# Reshaping a minibinder's interface with a DUF4258 protein

A tyrosine stood out from one strand of the target, a DUF4258 domain-containing protein from Micrococcales. Its ring lay in a site made largely of aliphatic side chains and prolines, along with some threonines and glutamates. A helical minibinder of 67 residues was modelled against this surface. All structures and binding outcomes described here were predicted by computation, and none was measured.

Target sequence: MPIEWTTSAGKHKVPREDVLYAIANATGSEELQGHPGETTTVYVGHPHGQTDRYIEVIVAVRPPATLTIFHAMPLTDLYRHLI

Starting binder: QEEEEETFESYASLLLSTTDEAEAAAIYQIFRFIAIQRGQEALFERLISDPEIRRRLREFYERFGLR

Predicted structure:
Amino acid sequence: MPIEWTTSAGKHKVPREDVLYAIANATGSEELQGHPGETTTVYVGHPHGQTDRYIEVIVAVRPPATLTIFHAMPLTDLYRHLI
Amino acid sequence: QEEEEETFESYASLLLSTTDEAEAAAIYQIFRFIAIQRGQEALFERLISDPEIRRRLREFYERFGLR
């Protein structure tokens, strides 16, 4: 599996296909502070077409090519600027 | 730098090995955003210019509407 999903990524019950759609069609992204050697980024986007809802998704990338999604939930005020 | 080029080569290999189209589209966008954030768009473009990667990405773009 090229993308790893943590238990916390499923906590708010956002379907995985909605998470992937939001990343692929993200309206904004922002690098967050994370562990040295990782790039941690939040993405904001729609969970599918024909909706005005947004979700936020946080992904850690550890070289050479480990991708982990550990956060996905309805958009909060913290990341509303990424719309 | 050679370390960053090797990292993006690993990302390209991941894209080539990914069979699920929705995963591939998300992975492509993740690496693209990282490249933009790091000022490495030229390196990213060079690595995704591989004929096999370009062919796979055209299929994804046609199916998922990605640019």
């Amino acid at each position: 599996m090229p993308i790893e999903w943590t238990t916390s990524a499923g906590k708010h019950k956002v379907p995985r296909e909605d998470v992937l759609y939001a990343i692929a069609n993200a309206t904004g992204s922002e690098e967050l502070q994370g562990h040295p050697g990782e790039t941690t980024t939040v993405y904001v986007g729609h969970p599918h077409g024909q909706t005005d809802r947004y979700i936020e998704v946080i992904v850690a990338v550890r070289p050479p090519a480990t991708l982990t999604i550990f956060h996905a939930m309805p958009l909060t005020d913290l990341y509303r600027h990424l719309i | 730098q050679e370390e960053e080029e090797e990292t993006f080569e690993s990302y390209a290999s991941l894209l080539l090995s990914t069979t699920d189209e929705a995963e591939a589209a998300a992975i492509y966008q993740i690496f693209r955003f990282i490249a933009i954030q790091r000022g490495q768009e030229a390196l990213f473009e060079r690595l995704i210019s591989d004929p096999e990667i370009r062919r796979r990405l055209r299929e994804f773009y046609e199916r998922f509407g990605l640019r």

In the starting model, the binder's first helix lay against target P2, V61 and the loop from P63 to A65. Its second helix crossed target L20, I23 and Y43, and placed binder R38 in a salt bridge with target E31. Each mutant was made from the running best and compared with it.

## 1. E23K, A25G and I30R

Together, E23K, A25G and I30R were predicted to impair binding severely. No reliable pose emerged, so only the old contacts offered clues. Binder I30 had nestled among target I23, Y43, V59 and L67, where arginine would probably pay heavily for burying its charge. However, E23K also reversed a charge beside target P2 and I3, and glycine may have loosened helix 2. The starting design was kept.

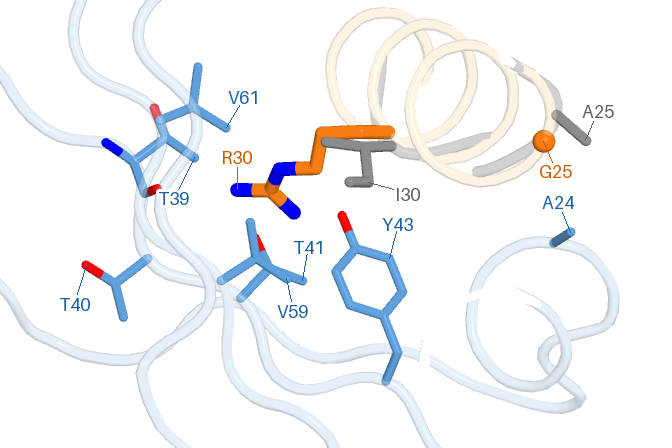
I30R and A25G laid onto the earlier design's pose, with old side chains gray, new ones orange and target residues, including A24, Y43 and V59, blue. Dashes in these pictures mark polar contacts in a single prediction; the text goes by what most predictions agree on, which may be fewer bonds.

## 2. L14M, Q29V and I30R

With L14M, Q29V and I30R, predicted affinity decreased sharply, and the mutant was discarded. The binder could not be placed with confidence. Its L14 had touched target P2 and A65, and its Q29 had touched target I23 and A24. Arginine at the hydrophobic position 30, shared with mutant 1, was the leading suspect, although neither mutant isolated it.

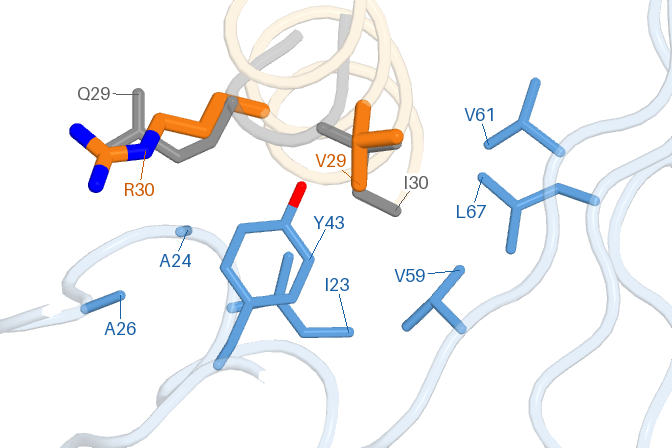
I30R and Q29V, shown with target I23, A24, Y43, V59 and L67.

## 3. Y11L

Y11L, in helix 1, was computed to be favorable. Leucine kept the tyrosine's contact with target V61. Binder S10 traded packing on target P64 for a hydrogen bond to its backbone, and binder I34 reached target T41, while binder I27 and F31 lost target L67. The smaller, nonpolar side chain may have let the helix settle better against the loop. This mutant became the running best.

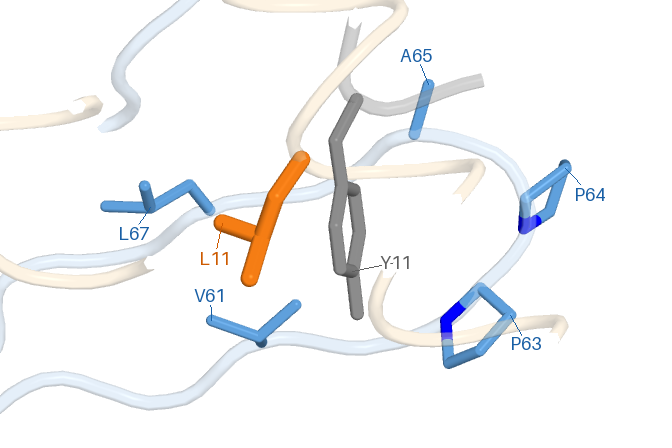
Y11L beside target V61, P63, P64, A65 and L67.

## 4. E4D, S10A and F33V

The combination of E4D, S10A and F33V was predicted to improve binding. Binder A10 rested against target P64 in place of the serine's hydrogen bond. Binder V33 retained target Y43 but gave up the phenylalanine's reach to target A26 and S29, and binder position 4 stayed off the interface. Alanine's preference for helices may have helped, but the gain could not be assigned to one change. All three were carried forward.

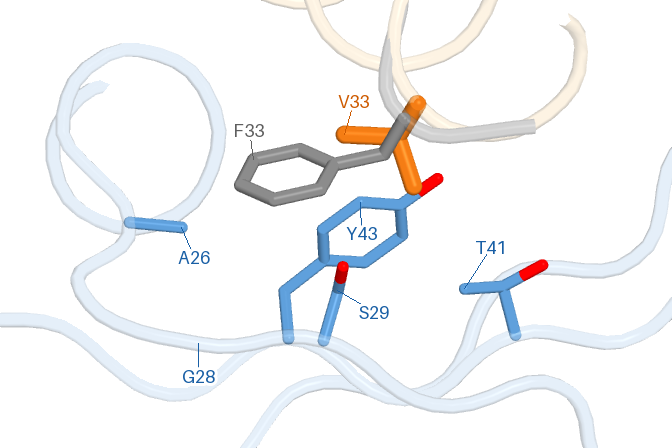
F33V with target A26, S29, T41 and Y43.

## 5. V33Q

V33Q left predicted affinity about the same. Glutamine still lay against target Y43 and added a hydrogen bond to target S29, while binder T7 and Q37 gained hydrogen bonds to target T39 and S29, respectively. Such bonds often merely replace bonds to water, which could explain the lack of benefit. Valine was retained.

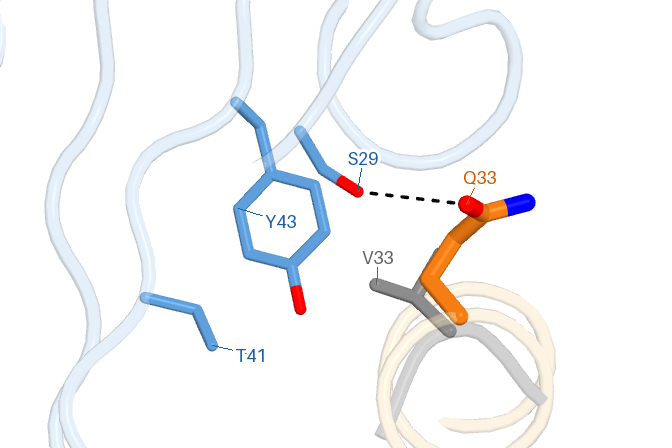
V33Q near target S29, T41 and Y43.

## 6. I34L

With I34L, in helix 2, predicted affinity increased. Both isomers touched target T39, but now binder Q37 formed a hydrogen bond with target T41, and binder L11 met target A65. Leucine branches farther from the backbone and suits a helix better than isoleucine, so it may have improved how the binder was seated. This mutant became the running best.

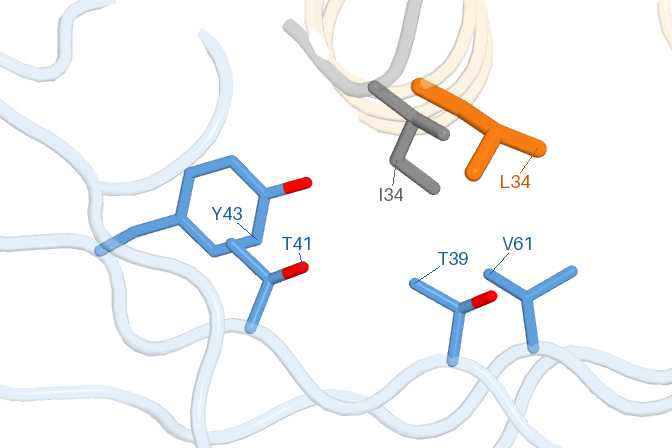
I34L with target T39, T41, Y43 and V61.

## 7. S17E, Q29N and I48T

S17E, Q29N and I48T were computed to be roughly neutral as a group. The shorter binder N29 preserved the glutamine's hydrogen bond to the backbone of target I23 and its contact with A24, but no longer packed against I23. Binder positions 17 and 48 made no lasting contact. New contacts elsewhere with target L20, Y21 and A24 brought no net advantage, and the running best stood.

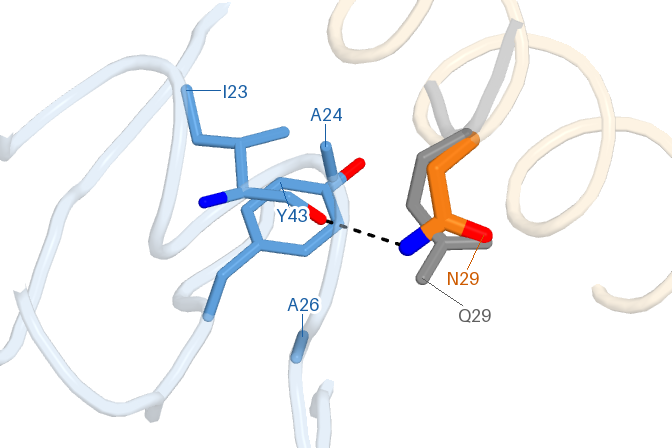
Q29N alongside target I23, A24, A26 and Y43.

## 8. I36V

I36V had no appreciable effect on predicted binding. Although this position belonged to helix 2, neither side chain steadily engaged the target, so trimming a carbon presumably cost little. Binder Q37 picked up a contact with target E31, but the change was not adopted.

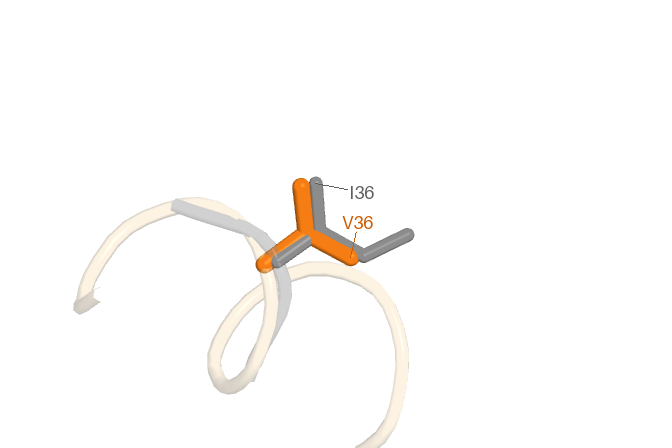
I36V, with no target residue close enough to be drawn.

## 9. E23K, Q29R and R38E

E23K, Q29R and R38E were together computed to be strongly unfavorable and were dropped. No trustworthy complex was obtained. Binder R38 had paired with target E31 and hydrogen-bonded to target T39, and a glutamate there would be expected to repel E31. The other changes put positive charges where the binder had met the nonpolar target residues I3, I23 and A24. Any of the three could have contributed.

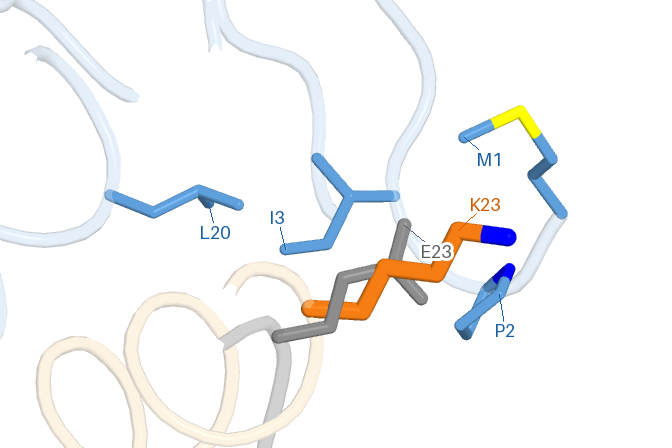
E23K laid onto the earlier design's pose, near target M1, P2, I3 and L20.

## 10. E2R, A22L and E23A

With E2R, A22L and E23A, predicted affinity held about level. Binder A22 had touched only target L20, whereas leucine also reached E17 and Y21. Binder A23 lost the glutamate's contact with target I3 and only grazed L20, and binder Q29 drew away from target A24. Binder position 2 remained outside the interface. Gains and losses may have cancelled, and none of the changes was kept.

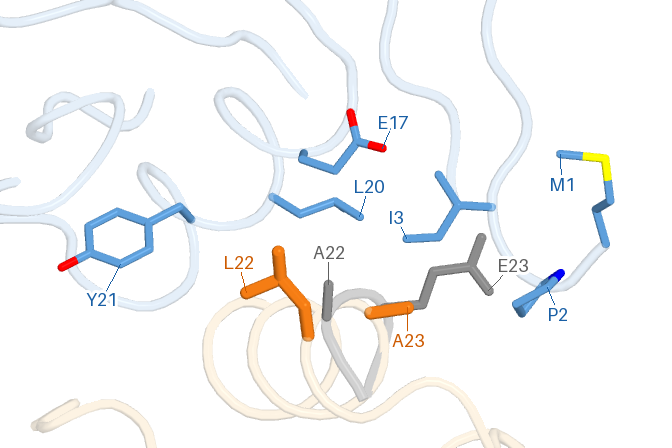
A22L and E23A with target I3, E17, L20 and Y21.

## 11. A22L

A22L alone was predicted neither to improve nor to impair binding. Leucine again spread over target E17, L20 and Y21, but binder E23 lost target I3 and binder Q29 lost target A24. The added bulk seemed to win contacts at its neighbors' expense, and alanine stayed.

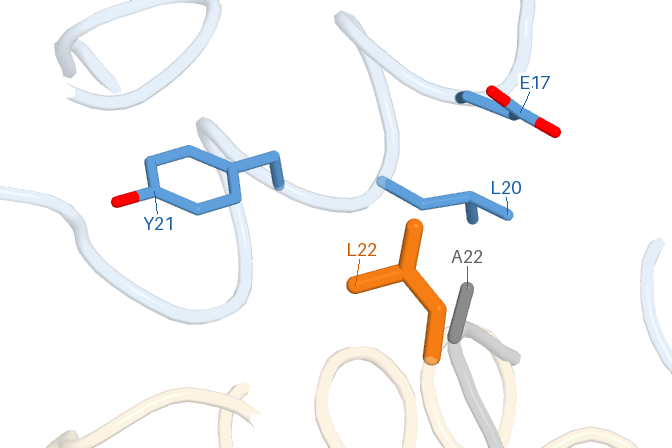
A22L facing target E17, L20 and Y21.

## 12. Q29N

On its own, Q29N was computed to be about neutral. As in mutant 7, asparagine kept the hydrogen bond to the backbone of target I23 and the contact with A24 while giving up packing on I23. Binder L66 also reached target N25. Either amide apparently served here, and the running best kept glutamine.

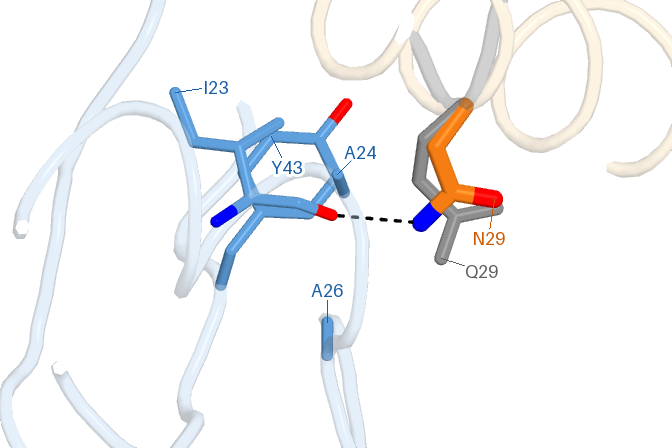
Q29N next to target I23, A24, A26 and Y43.

## 13. E9R

E9R made little difference to predicted affinity and was not retained. Neither residue at this helix 1 position had a persistent target partner, which probably explained why even a charge reversal was tolerated.

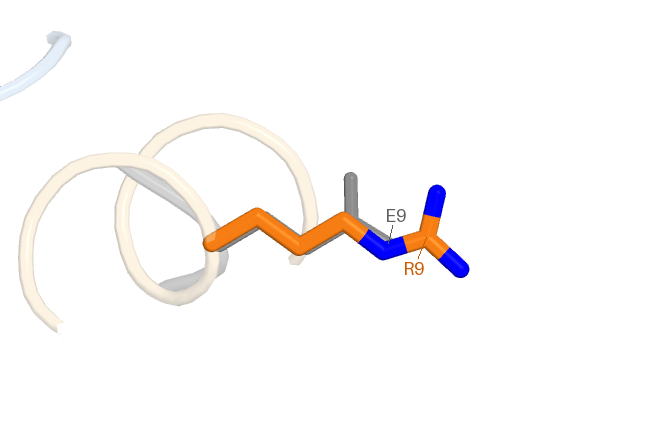
E9R, with no target residue near enough to appear.

## 14. L11Y, A22R and I27L

L11Y, A22R and I27L were jointly predicted to impair binding and were rejected. Binder R22 gained a salt bridge with target E17, and binder L27 kept the isoleucine's contacts with target I3 and L67. Binder Y11 touched target V61 and A65, where leucine had touched A65 and L67, and binder L14 also lost target L67. Because it undid the favorable change of mutant 3, tyrosine was a plausible cause, although the other changes could not be cleared.

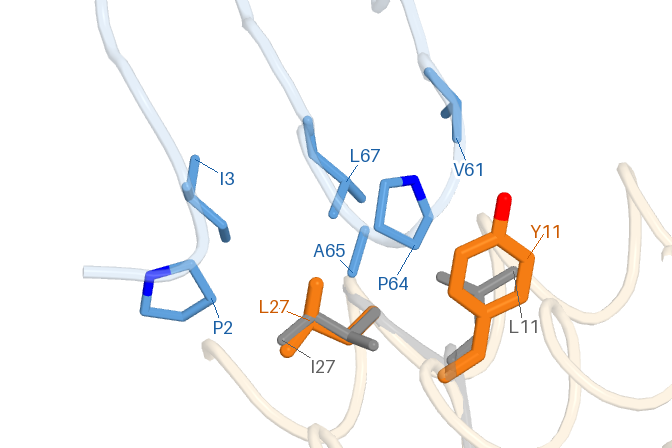
L11Y and I27L with target I3, V61, A65 and L67.

## 15. L14F

L14F was predicted to leave binding much as it was. Binder L14 had lain against target P2 and L67, whereas phenylalanine met target M1, as binder I27 and F31 now did too. Meanwhile, binder A10 lost target P64, and binder L11 lost target A65 and L67. The ring appeared to exchange one hydrophobic arrangement for another of similar worth. Leucine remained.

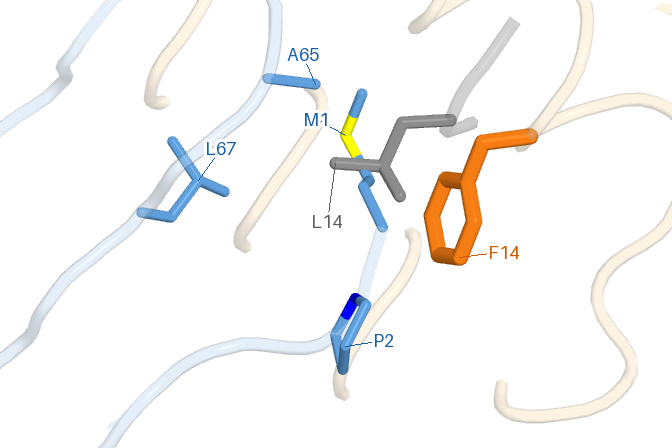
L14F among target M1, P2, A65 and L67.

## 16. V33F

V33F, a return to the starting residue, was computed to be roughly neutral, so valine stayed. The ring kept target Y43 and regained target A26 and S29, while binder L11 shifted its contacts from target A65 and L67 to V61. This suggested that the gain in mutant 4 owed little to F33V, although the binder had since acquired I34L.

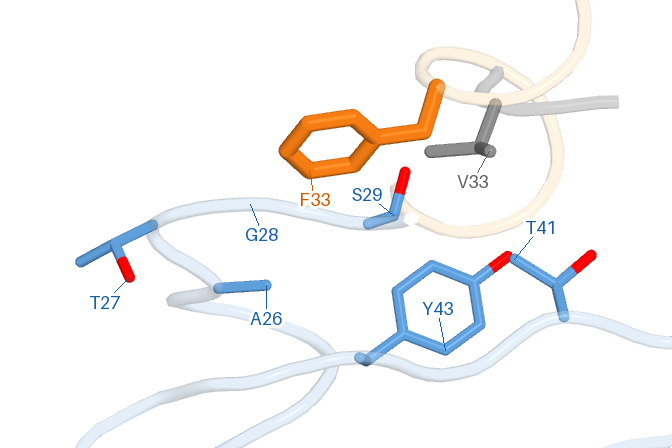
V33F beside target A26, S29, T41 and Y43.

## 17. E23F

After E23F, predicted affinity decreased, and glutamate was retained. Phenylalanine kept the contact with target I3 and added P2, but binder L14 lost target L67. The bulky ring may have disturbed neighboring packing, a cost that the small alanine of mutant 10 would have avoided.

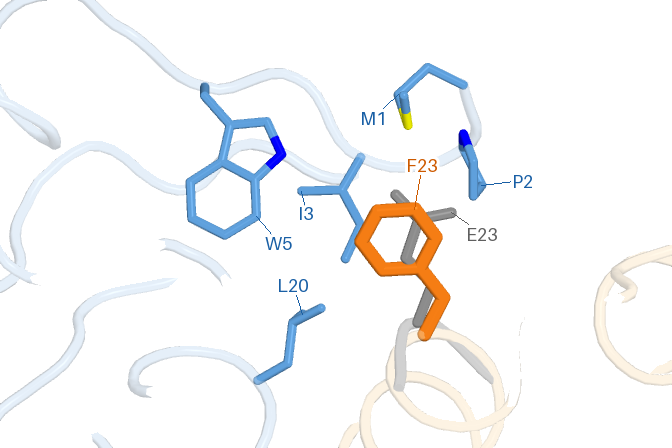
E23F with target M1, P2, I3, W5 and L20.

## 18. R38K

R38K left predicted binding essentially unchanged and was not adopted. Lysine lost both the salt bridge with target E31 and the hydrogen bond to target T39, which it merely brushed. The contacts did not explain this tolerance, though a positive charge in the vicinity may have sufficed.

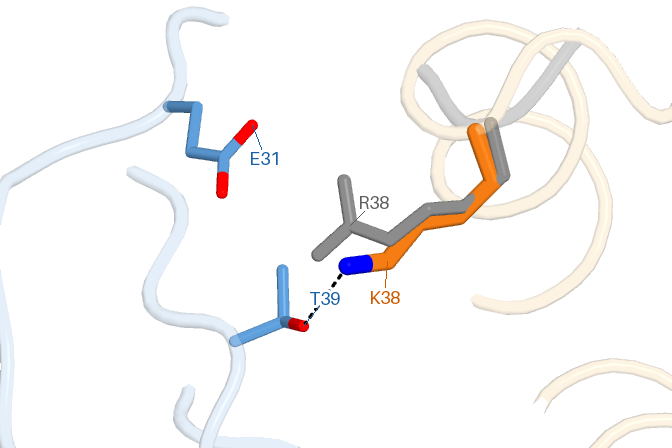
R38K near target E31 and T39.

## The final design

The overall best was mutant 6, carrying E4D, S10A, Y11L, F33V and I34L. It was predicted to bind far better than the starting design, and its interface was modelled with confidence.

Final binder: QEEDEETFEALASLLLSTTDEAEAAAIYQIFRVLAIQRGQEALFERLISDPEIRRRLREFYERFGLR

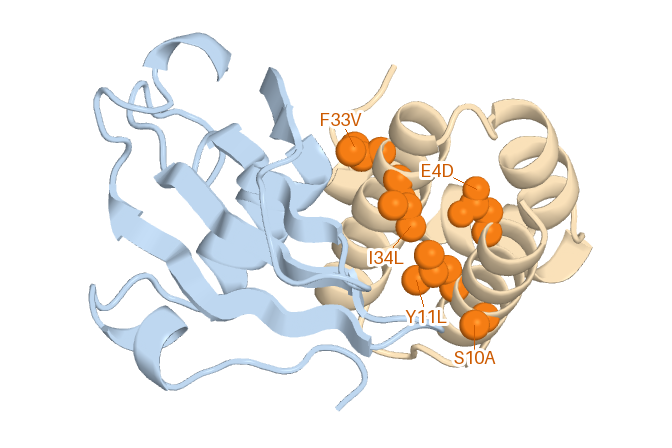
The whole final complex, with the target pale blue, the binder pale orange and side chains that differ from the start as orange spheres.

## What this target wanted from a binder

The predictions favored an aliphatic core, with binder I30 among target I23, Y43, V59 and L67, flanked by binder A26 and I27. The clearest gains came from leucine at binder position 11, against target A65 and L67, and at position 34, against target T39. Alanine suited position 10, beside target P64, although its contribution was never isolated. Binder position 14 accepted leucine or phenylalanine, position 22 alanine or leucine, and position 33 valine, phenylalanine or glutamine.

Around this core, the favored models placed an amide at binder position 29, bonded to the backbone of target I23, and a positive charge at position 38, where arginine paired with target E31. Binder Q37 and R63 added polar links to target T41 and E17, respectively, but were never varied.

The predictions disfavored tyrosine at binder position 11 and phenylalanine at position 23. The largest losses came from combinations containing I30R or E23K, the latter once with Q29R and R38E, which argued against putting positive charge on the nonpolar patch or an acid beside target E31. Extra contacts alone were no assurance of better predicted binding.